Researcher: An aspartate, the first of three in a row, marks this site on a putative phage associated protein, whose sequence here may be just one domain. The binder is a nanobody, and both chains are numbered sequentially.

Target: MPTITRKVNPRNQVGATPWGNSHKLQYPLRTAANGGAIDADSSAPIAIGDKVRLGRIPAGSLLADSLMVISTAFTAGVTANIGFEYIDGVDSTAAPQDDDYFAAAAVLSSAALLRKTTPTMPVTLPKDAWLIATFAGANNAKVARLDMVLSLASEGVA

Starting nanobody: QVKLEESGGGSVQTGGSLRLTCAASGRDLSIKAIGWFRQAPGKEREFVSGIKWRRGLTGYADSVKGRFTISRDNAKNTVDLQMNSLKPEDTAIYYCAAAKYFFGRLYEELVEYWGQGTQVTVSS

Predicted complex (target, then binder):
Amino acid sequence: MPTITRKVNPRNQVGATPWGNSHKLQYPLRTAANGGAIDADSSAPIAIGDKVRLGRIPAGSLLADSLMVISTAFTAGVTANIGFEYIDGVDSTAAPQDDDYFAAAAVLSSAALLRKTTPTMPVTLPKDAWLIATFAGANNAKVARLDMVLSLASEGVA
Amino acid sequence: QVKLEESGGGSVQTGGSLRLTCAASGRDLSIKAIGWFRQAPGKEREFVSGIKWRRGLTGYADSVKGRFTISRDNAKNTVDLQMNSLKPEDTAIYYCAAAKYFFGRLYEELVEYWGQGTQVTVSS
């Protein structure tokens, strides 16, 4: 089951204050006419069971909320779980990896605006993670676009 | 590695009930879901029901929704399928299955471990 990693741009820096920070990170995924991810280490059509690494979530981020924007629909039947896994490949008992933390079996075959509806508690990541999408339902065979917008808080200093 | 063993199969009259149990042994921390498939004679194997281990999310095929209930017992490390209001079309070999991901159902091509199967026969 291939893992597809998107090319990531330099991260925005967010100024720290003694009270903490709240910020948003945006993670686009575009596909080409053959259904494969654009600007990734693989251009093969995204298939059932494929995992796409959308970008990094920094250590210390409090995961609060998310918005998924599907501006161009995927092929009929395509769904995805949206969640996170740690970059070092090692799970955490304090904040266990969760492949559907933000969305479970979300329908990607219609343009939509989808807020996080999973009943997961906010967690602070102890280490850097990938935001991941795990695809199911059908293989993608068309031009499509989704953006994940995460609402995060950085830990403040006392 | 995970080993799955089914039990509880047998014969029953239409309208009857059976309870299948899948006992899991061994370890594979990547496995997040366990469920059931069935294969009737001359037909392809089809999804019946599944449960996500951590959060207890369940899913059912339309043909069994409202009649079958999947549950887990963490103390015994088992998954049970309570089958009520059984019909002749429920006759099949029932297989326990374990997978990394749960999408409100299991996909046969993504199943990592299979049980040996247990026969369920529903007579008229």
């Amino acid at each position: 089951m291939p893992t597809i990693t998107r090319k990531v741009n330099p991260r925005n820096q967010v100024g720290a204050t003694p009270w903490g920070n709240s910020h948003k990170l945006q993670y686009p995924l575009r596909t080409a006419a053959n259904g494969g991810a654009i600007d990734a280490d693989s251009s093969a059509p995204i298939a059932i069971g494929d995992k796409v690494r959308l970008g990094r979530i920094p250590a210390g981020s409090l995961l609060a909320d998310s918005l998924m924007v599907i501006s161009t629909a995927f092929t009929a039947g395509v769904t995805a779980n949206i969640g996170f896994e740690y970059i070092d490949g090692v799970d955490s008992t304090a904040a266990p990896q969760d492949d559907d933390y933000f969305a479970a079996a979300a329908v990607l075959s219609s343009a939509a605006l989808l807020r996080k509806t999973t009943p997961t508690m906010p967690v602070t990541l102890p280490k850097d993670a990938w935001l991941i999408a795990t695809f199911a339902g059908a293989n993608n065979a068309k031009v499509a676009r989704l953006d994940m917008v995460l609402s995060l808080a950085s830990e403040g200093v006392a | 590695q995970v080993k799955l063993e089914e039990s509880g199969g047998g014969s029953v009259q239409t309208g009857g009930s059976l309870r299948l149990t899948c006992a899991a042994s061994g370890r594979d921390l990547s496995i997040k879901a366990i469920g059931w498939f069935r294969q009737a004679p001359g037909k392809e194997r089809e999804f019946v029901s599944g449960i996500k281990w951590r959060r207890g999310l369940t899913g059912y095929a339309d043909s069994v929704k409202g009649r079958f209930t999947i549950s887990r017992d963490n103390a015994k490390n088992t998954v049970d399928l309570q089958m009520n209001s059984l019909k002749p079309e429920d006759t099949a070999i029932y297989y326990c299955a374990a997978a990394k991901y749960f999408f409100g159902r299991l996909y046969e091509e993504l199943v990592e471990y299979w049980g040996q199967g247990t026969q369920v026969t529903v007579s008229s």

Modeller: The structures and changes in binding are all computed, with no measurement to confirm them. The binder's CDR2 faces the target's acidic D98–D100 loop, while CDR3 lies against strand residues including N81 and T134–A136.

Researcher: K52W with R55Y: good idea or bad idea for binding?

Modeller: Bad idea; predicted binding drops sharply. In CDR2, K52 forms salt bridges with the target's D98, D99 and D100, and R55 with D98 and D100. Neutral rings cannot replace those charges, which may be why no reliable pose emerges.

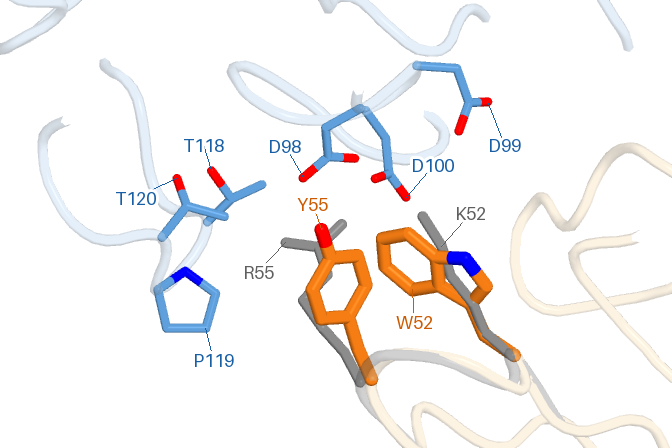
K52W and R55Y overlaid on the earlier pose near target D98–D100, with old side chains gray, new ones orange and target residues blue. Here and below, any dashes link polar atoms that lie close in one sampled model; the discussion ignores those that don't recur across predictions.

Researcher: Assess whether R54K with Y107I is likely to gain or lose affinity.

Modeller: Likely to lose a great deal, with no dependable pose. R54 in CDR2 rests on target P96. Y107 in CDR3 covers target A136 and G137 and hydrogen-bonds to the G137 backbone. Lysine keeps the charge, but isoleucine lacks both ring and hydroxyl; either mutation could be responsible.

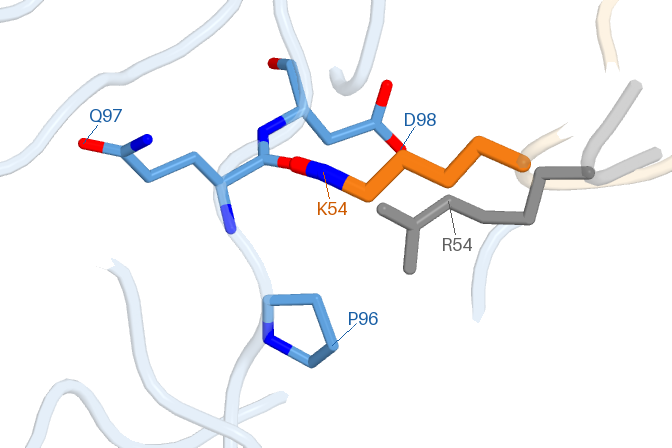
R54K beside target P96, Q97 and D98.

Researcher: Does the Y101H, F103Y variant lose affinity?

Modeller: Yes, heavily, in the prediction, and its placement is uncertain. Both sit in CDR3: Y101 touches target D99 and T134, while F103 nestles against N81 and T134–A136. The replacements are aromatic too, so a ring alone appears insufficient.

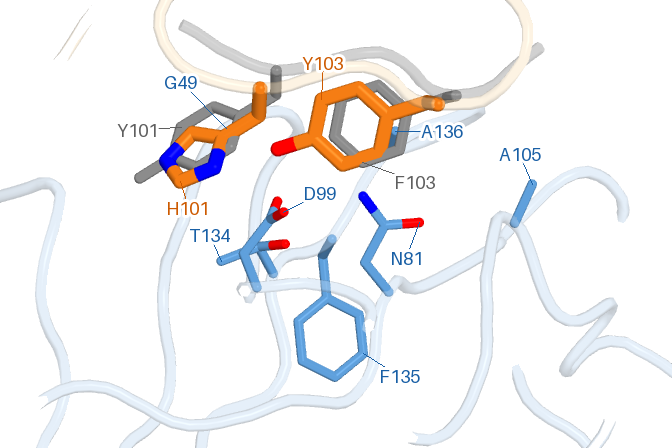
Y101H and F103Y near target N81, D99 and T134–A136.

Researcher: Any binding penalty from R55Y with L110Y?

Modeller: Yes, a large predicted penalty, without a convincing pose. R55 again gives up its charge beside the aspartates. L110 in CDR3 lies against target G49, where tyrosine may be too bulky.

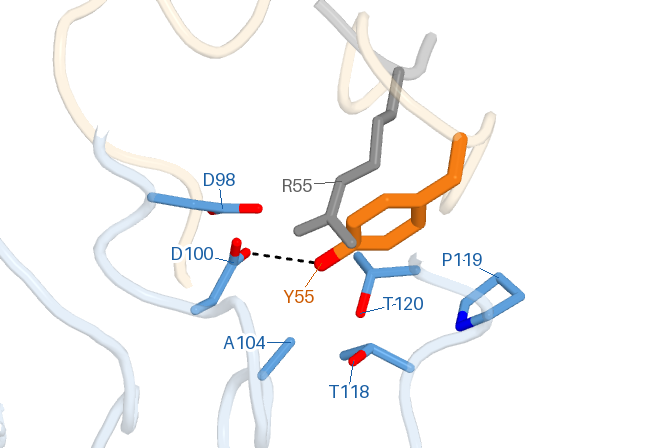
R55Y near target D98, D100 and T120.

Researcher: Is F102E with F103L a good idea?

Modeller: A bad one; computed binding falls steeply and the pose is unresolved. F102 hydrogen-bonds to target N81 through its backbone, which glutamate could in principle preserve. But two neighbouring CDR3 rings go, and a negative charge arrives near an acidic surface.

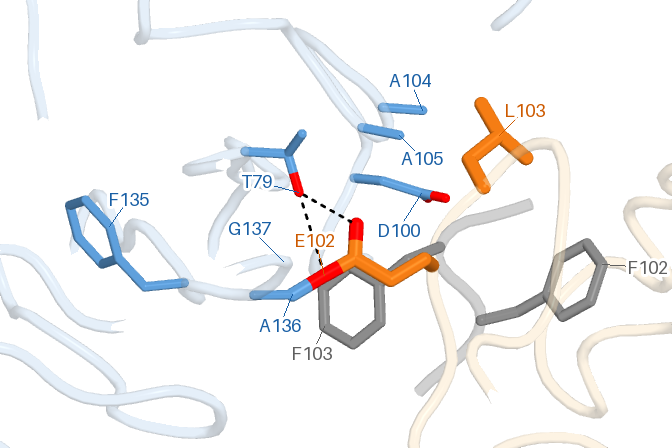
F102E and F103L near target D100, F135 and A136.

Researcher: How is affinity likely to move with I34M and G104L?

Modeller: It is likely to rise, and this becomes the baseline. Position 34 in CDR1 stays off the target. In CDR3, G104 has no stable contact, whereas leucine reaches the target's A104 and A105; binder K100 also gains contact with target M1. Covering those small nonpolar side chains plausibly helps, though M34 may contribute indirectly.

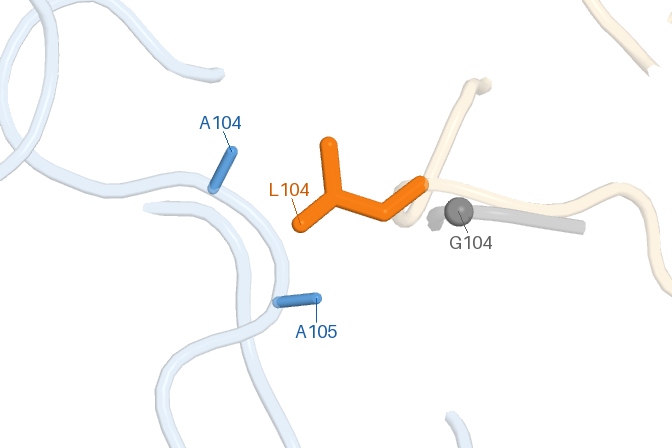
G104L beside target A104 and A105.

Researcher: Does A99G with L106F cost affinity?

Modeller: Yes, the predicted loss is large, and no trustworthy pose remains. Neither CDR3 residue steadily touches the target in the baseline, so contacts don't explain it. Perhaps they support the loop's shape.

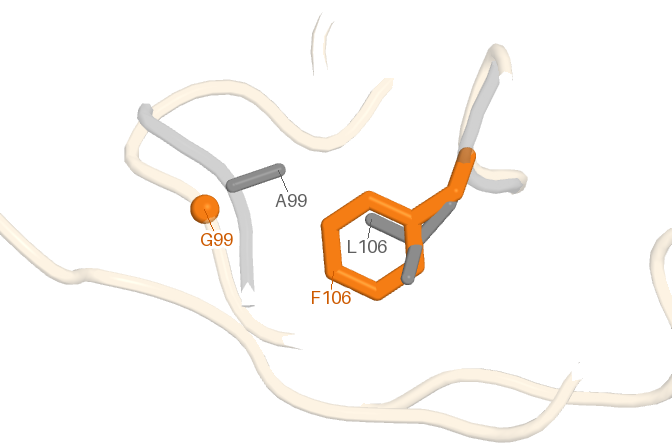
A99G and L106F, with no target residue close enough to draw.

Researcher: Is there a penalty for Y101V with F103H?

Modeller: Yes, a modelled penalty. V101 keeps target M1 and T134 but loses D99. H103 retains the phenylalanine's neighbours, reaches T79, A80 and A105, and hydrogen-bonds to T79 and the T134 backbone. Binder R54 also pairs with target D91. The added contacts may not repay burying a more polar ring or shrinking residue 101.

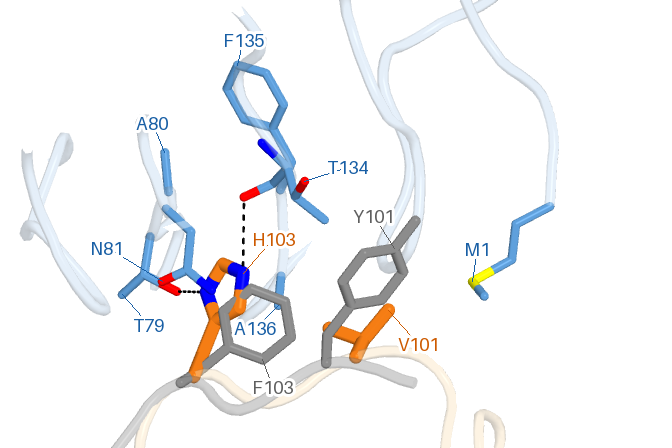
Y101V and F103H near target M1, T79, N81 and T134–A136.

Researcher: W53F and K100R: good or bad for binding?

Modeller: Good; predicted affinity rises, and both enter the baseline. Position 53 in CDR2 has no lasting target contact before or after, and in CDR3, R100 lacks the lysine's steady contact with target M1. The contacts leave this gain unexplained.

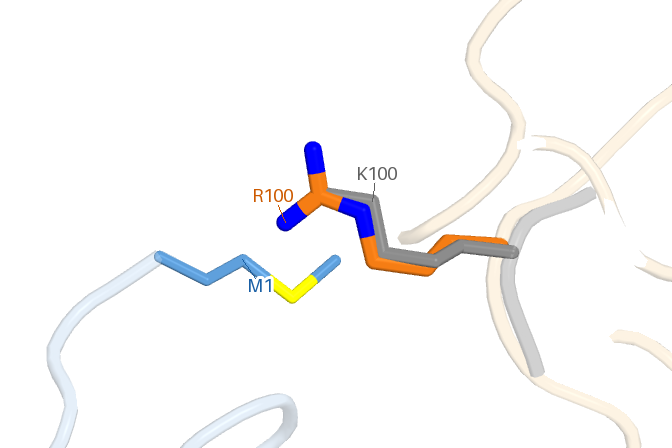
K100R near target M1.

Researcher: Assess R55Y together with Y101T.

Modeller: Likely to lose much of its affinity. Y55 still rests on target T120, but the salt bridges to D98 and D100 vanish. T101 only grazes D99 and T134, where tyrosine sat against T134. A new hydrogen bond from binder R54 to the target's P96 backbone apparently cannot compensate. R55Y keeps faring badly with different partners, which implicates it without isolating it.

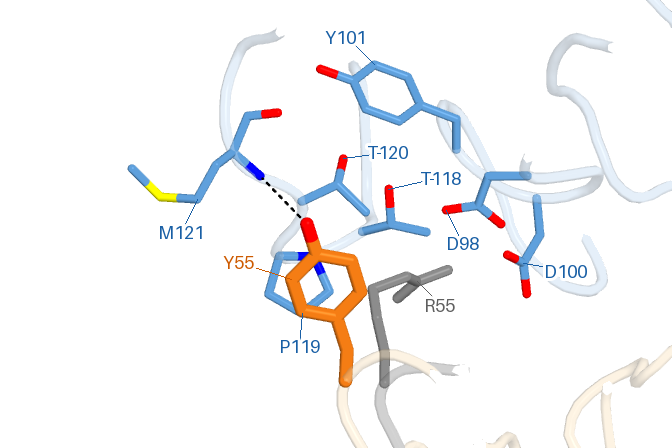
R55Y near target D98, D100 and T118–M121.

Researcher: Does the R55H, Y107F variant lose affinity?

Modeller: Yes, it is predicted to. H55 touches target T118 and T120 and hydrogen-bonds to D98 and D100, but a mostly neutral histidine probably substitutes poorly for arginine's salt bridges. F107 keeps the tyrosine's contacts with target A136 and G137, making position 55 the likelier cause.

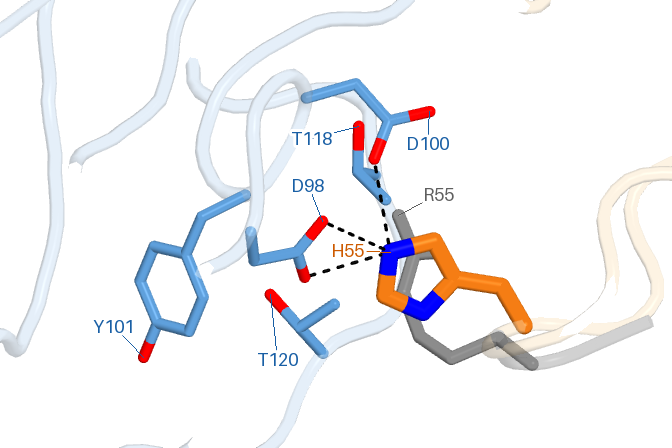
R55H near target D98, D100, T118 and T120.

Researcher: Any penalty from Y101R with F103N?

Modeller: Yes, a severe one in the model, leaving no credible pose. Both rings lie against target T134, and F103 also covers N81, F135 and A136. Charged and polar replacements probably suit that broad packing surface poorly.

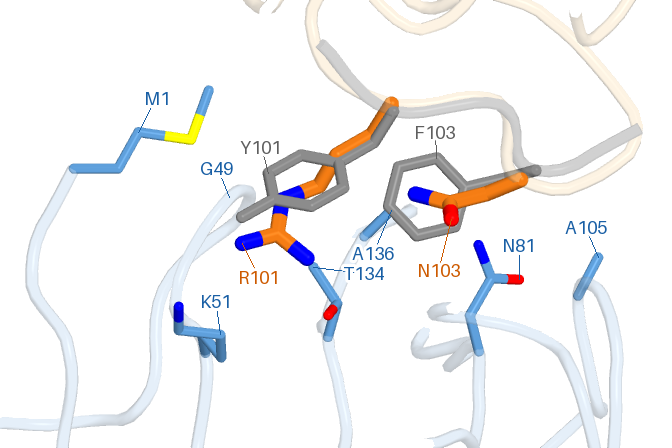
Y101R and F103N overlaid on the earlier pose near target M1, N81, T134 and A136.

Researcher: Good idea or bad: R100L with F103W?

Modeller: Bad; expected binding plunges, and the pose is uncertain. Binder R100 has no steady contact to lose, though its charge may suit the acidic target. Tryptophan may overfill the space F103 occupies against target N81 and T134–A136.

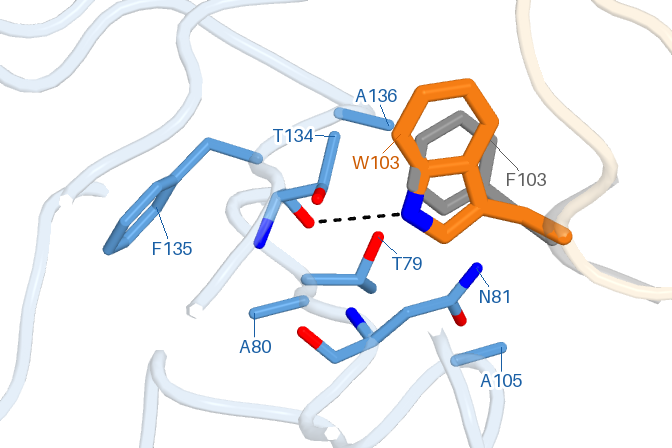
F103W near target T79–N81 and T134–A136.

Researcher: Is R54L with L57K likely to gain or lose affinity?

Modeller: Likely to gain, so both join the baseline. In CDR2, L54 keeps contact with target P96 and D98, giving up the salt bridge arginine makes to D98 in the preceding baseline. L57 only brushes target D100, whereas K57 forms a salt bridge there, and binder R55 loses its own. Leucine against proline and lysine against aspartate both make chemical sense, but their contributions cannot be separated.

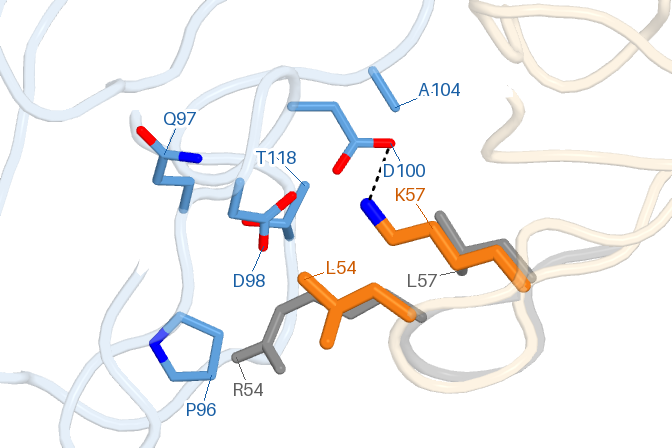
R54L and L57K near target P96–D98 and D100.

Researcher: Is affinity lost with Y107M and L110T?

Modeller: Yes, much of it, by prediction, and the binder finds no reliable placement. Y107 covers target A136 and G137, and L110 now covers I48 and G49. A flexible methionine and a small polar threonine probably cover these patches less well.

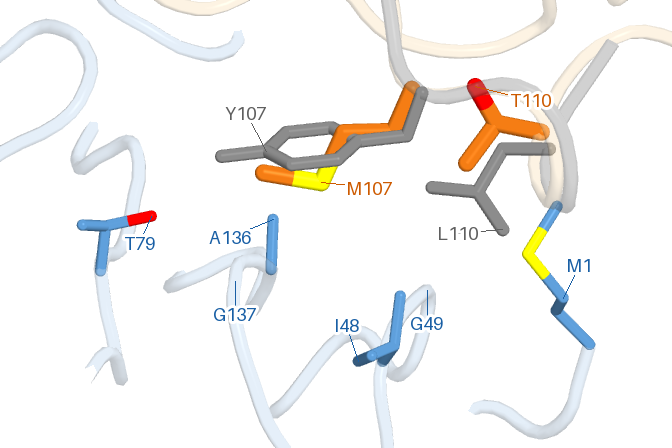
Y107M and L110T overlaid on the earlier pose near target I48, G49, A136 and G137.

Researcher: Do F103G and L110R carry a penalty?

Modeller: Yes, a heavy computed one, with no settled pose. Glycine removes the ring lying on target N81 and T134–A136, while arginine brings charge to the nonpolar I48–G49 patch.

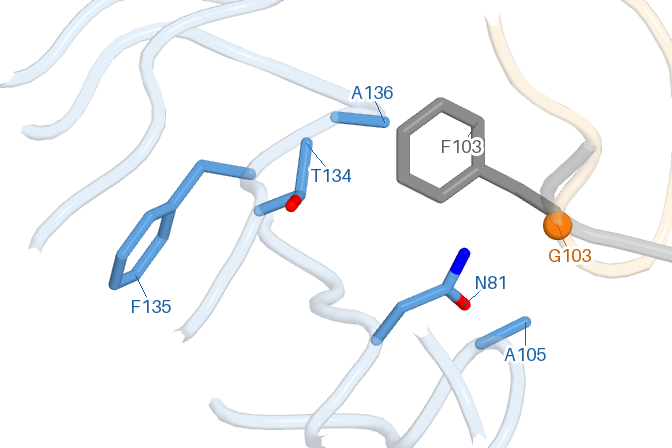
F103G overlaid on the earlier pose near target N81, A105 and T134–A136.

Researcher: Which design comes out best overall?

Modeller: The one carrying I34M, W53F, R54L, L57K, K100R and G104L. It has a confident modelled interface and is predicted to bind far better than the start.

Final nanobody: QVKLEESGGGSVQTGGSLRLTCAASGRDLSIKAMGWFRQAPGKEREFVSGIKFLRGKTGYADSVKGRFTISRDNAKNTVDLQMNSLKPEDTAIYYCAAARYFFLRLYEELVEYWGQGTQVTVSS

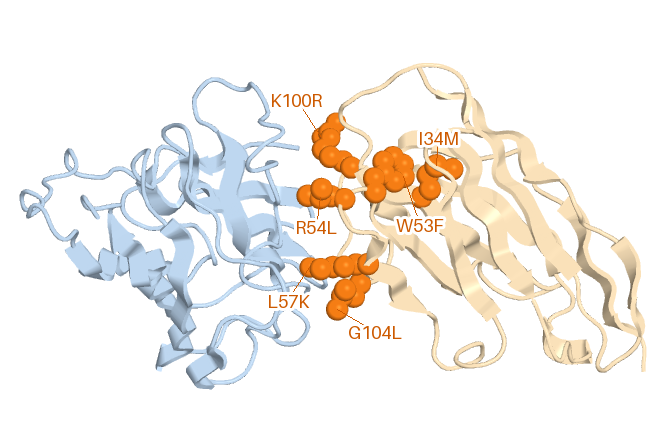
The final complex, with the target pale blue, the binder pale orange and side chains differing from the start as orange spheres.

Researcher: So what does this target want from a binder?

Modeller: The predictions favor positive charge facing its D98–D100 loop, from binder K52, R55 and K57, with leucine at 54 against target P96. In CDR3, they favor F103 against target N81 and T134–A136, Y101 against M1 and T134, and F102 with its backbone bond to N81. They also favor Y107 over target A136 and G137, L104 on A104 and A105, and L110 on I48 and G49.

They disfavor neutralizing 52 or 55, stripping the CDR3 rings, or disturbing the binder's A99 and L106. Every variant replacing F103 fares worse, whether the substitute is larger, smaller or more polar. Since every round pairs mutations, each preference for a single position remains an inference.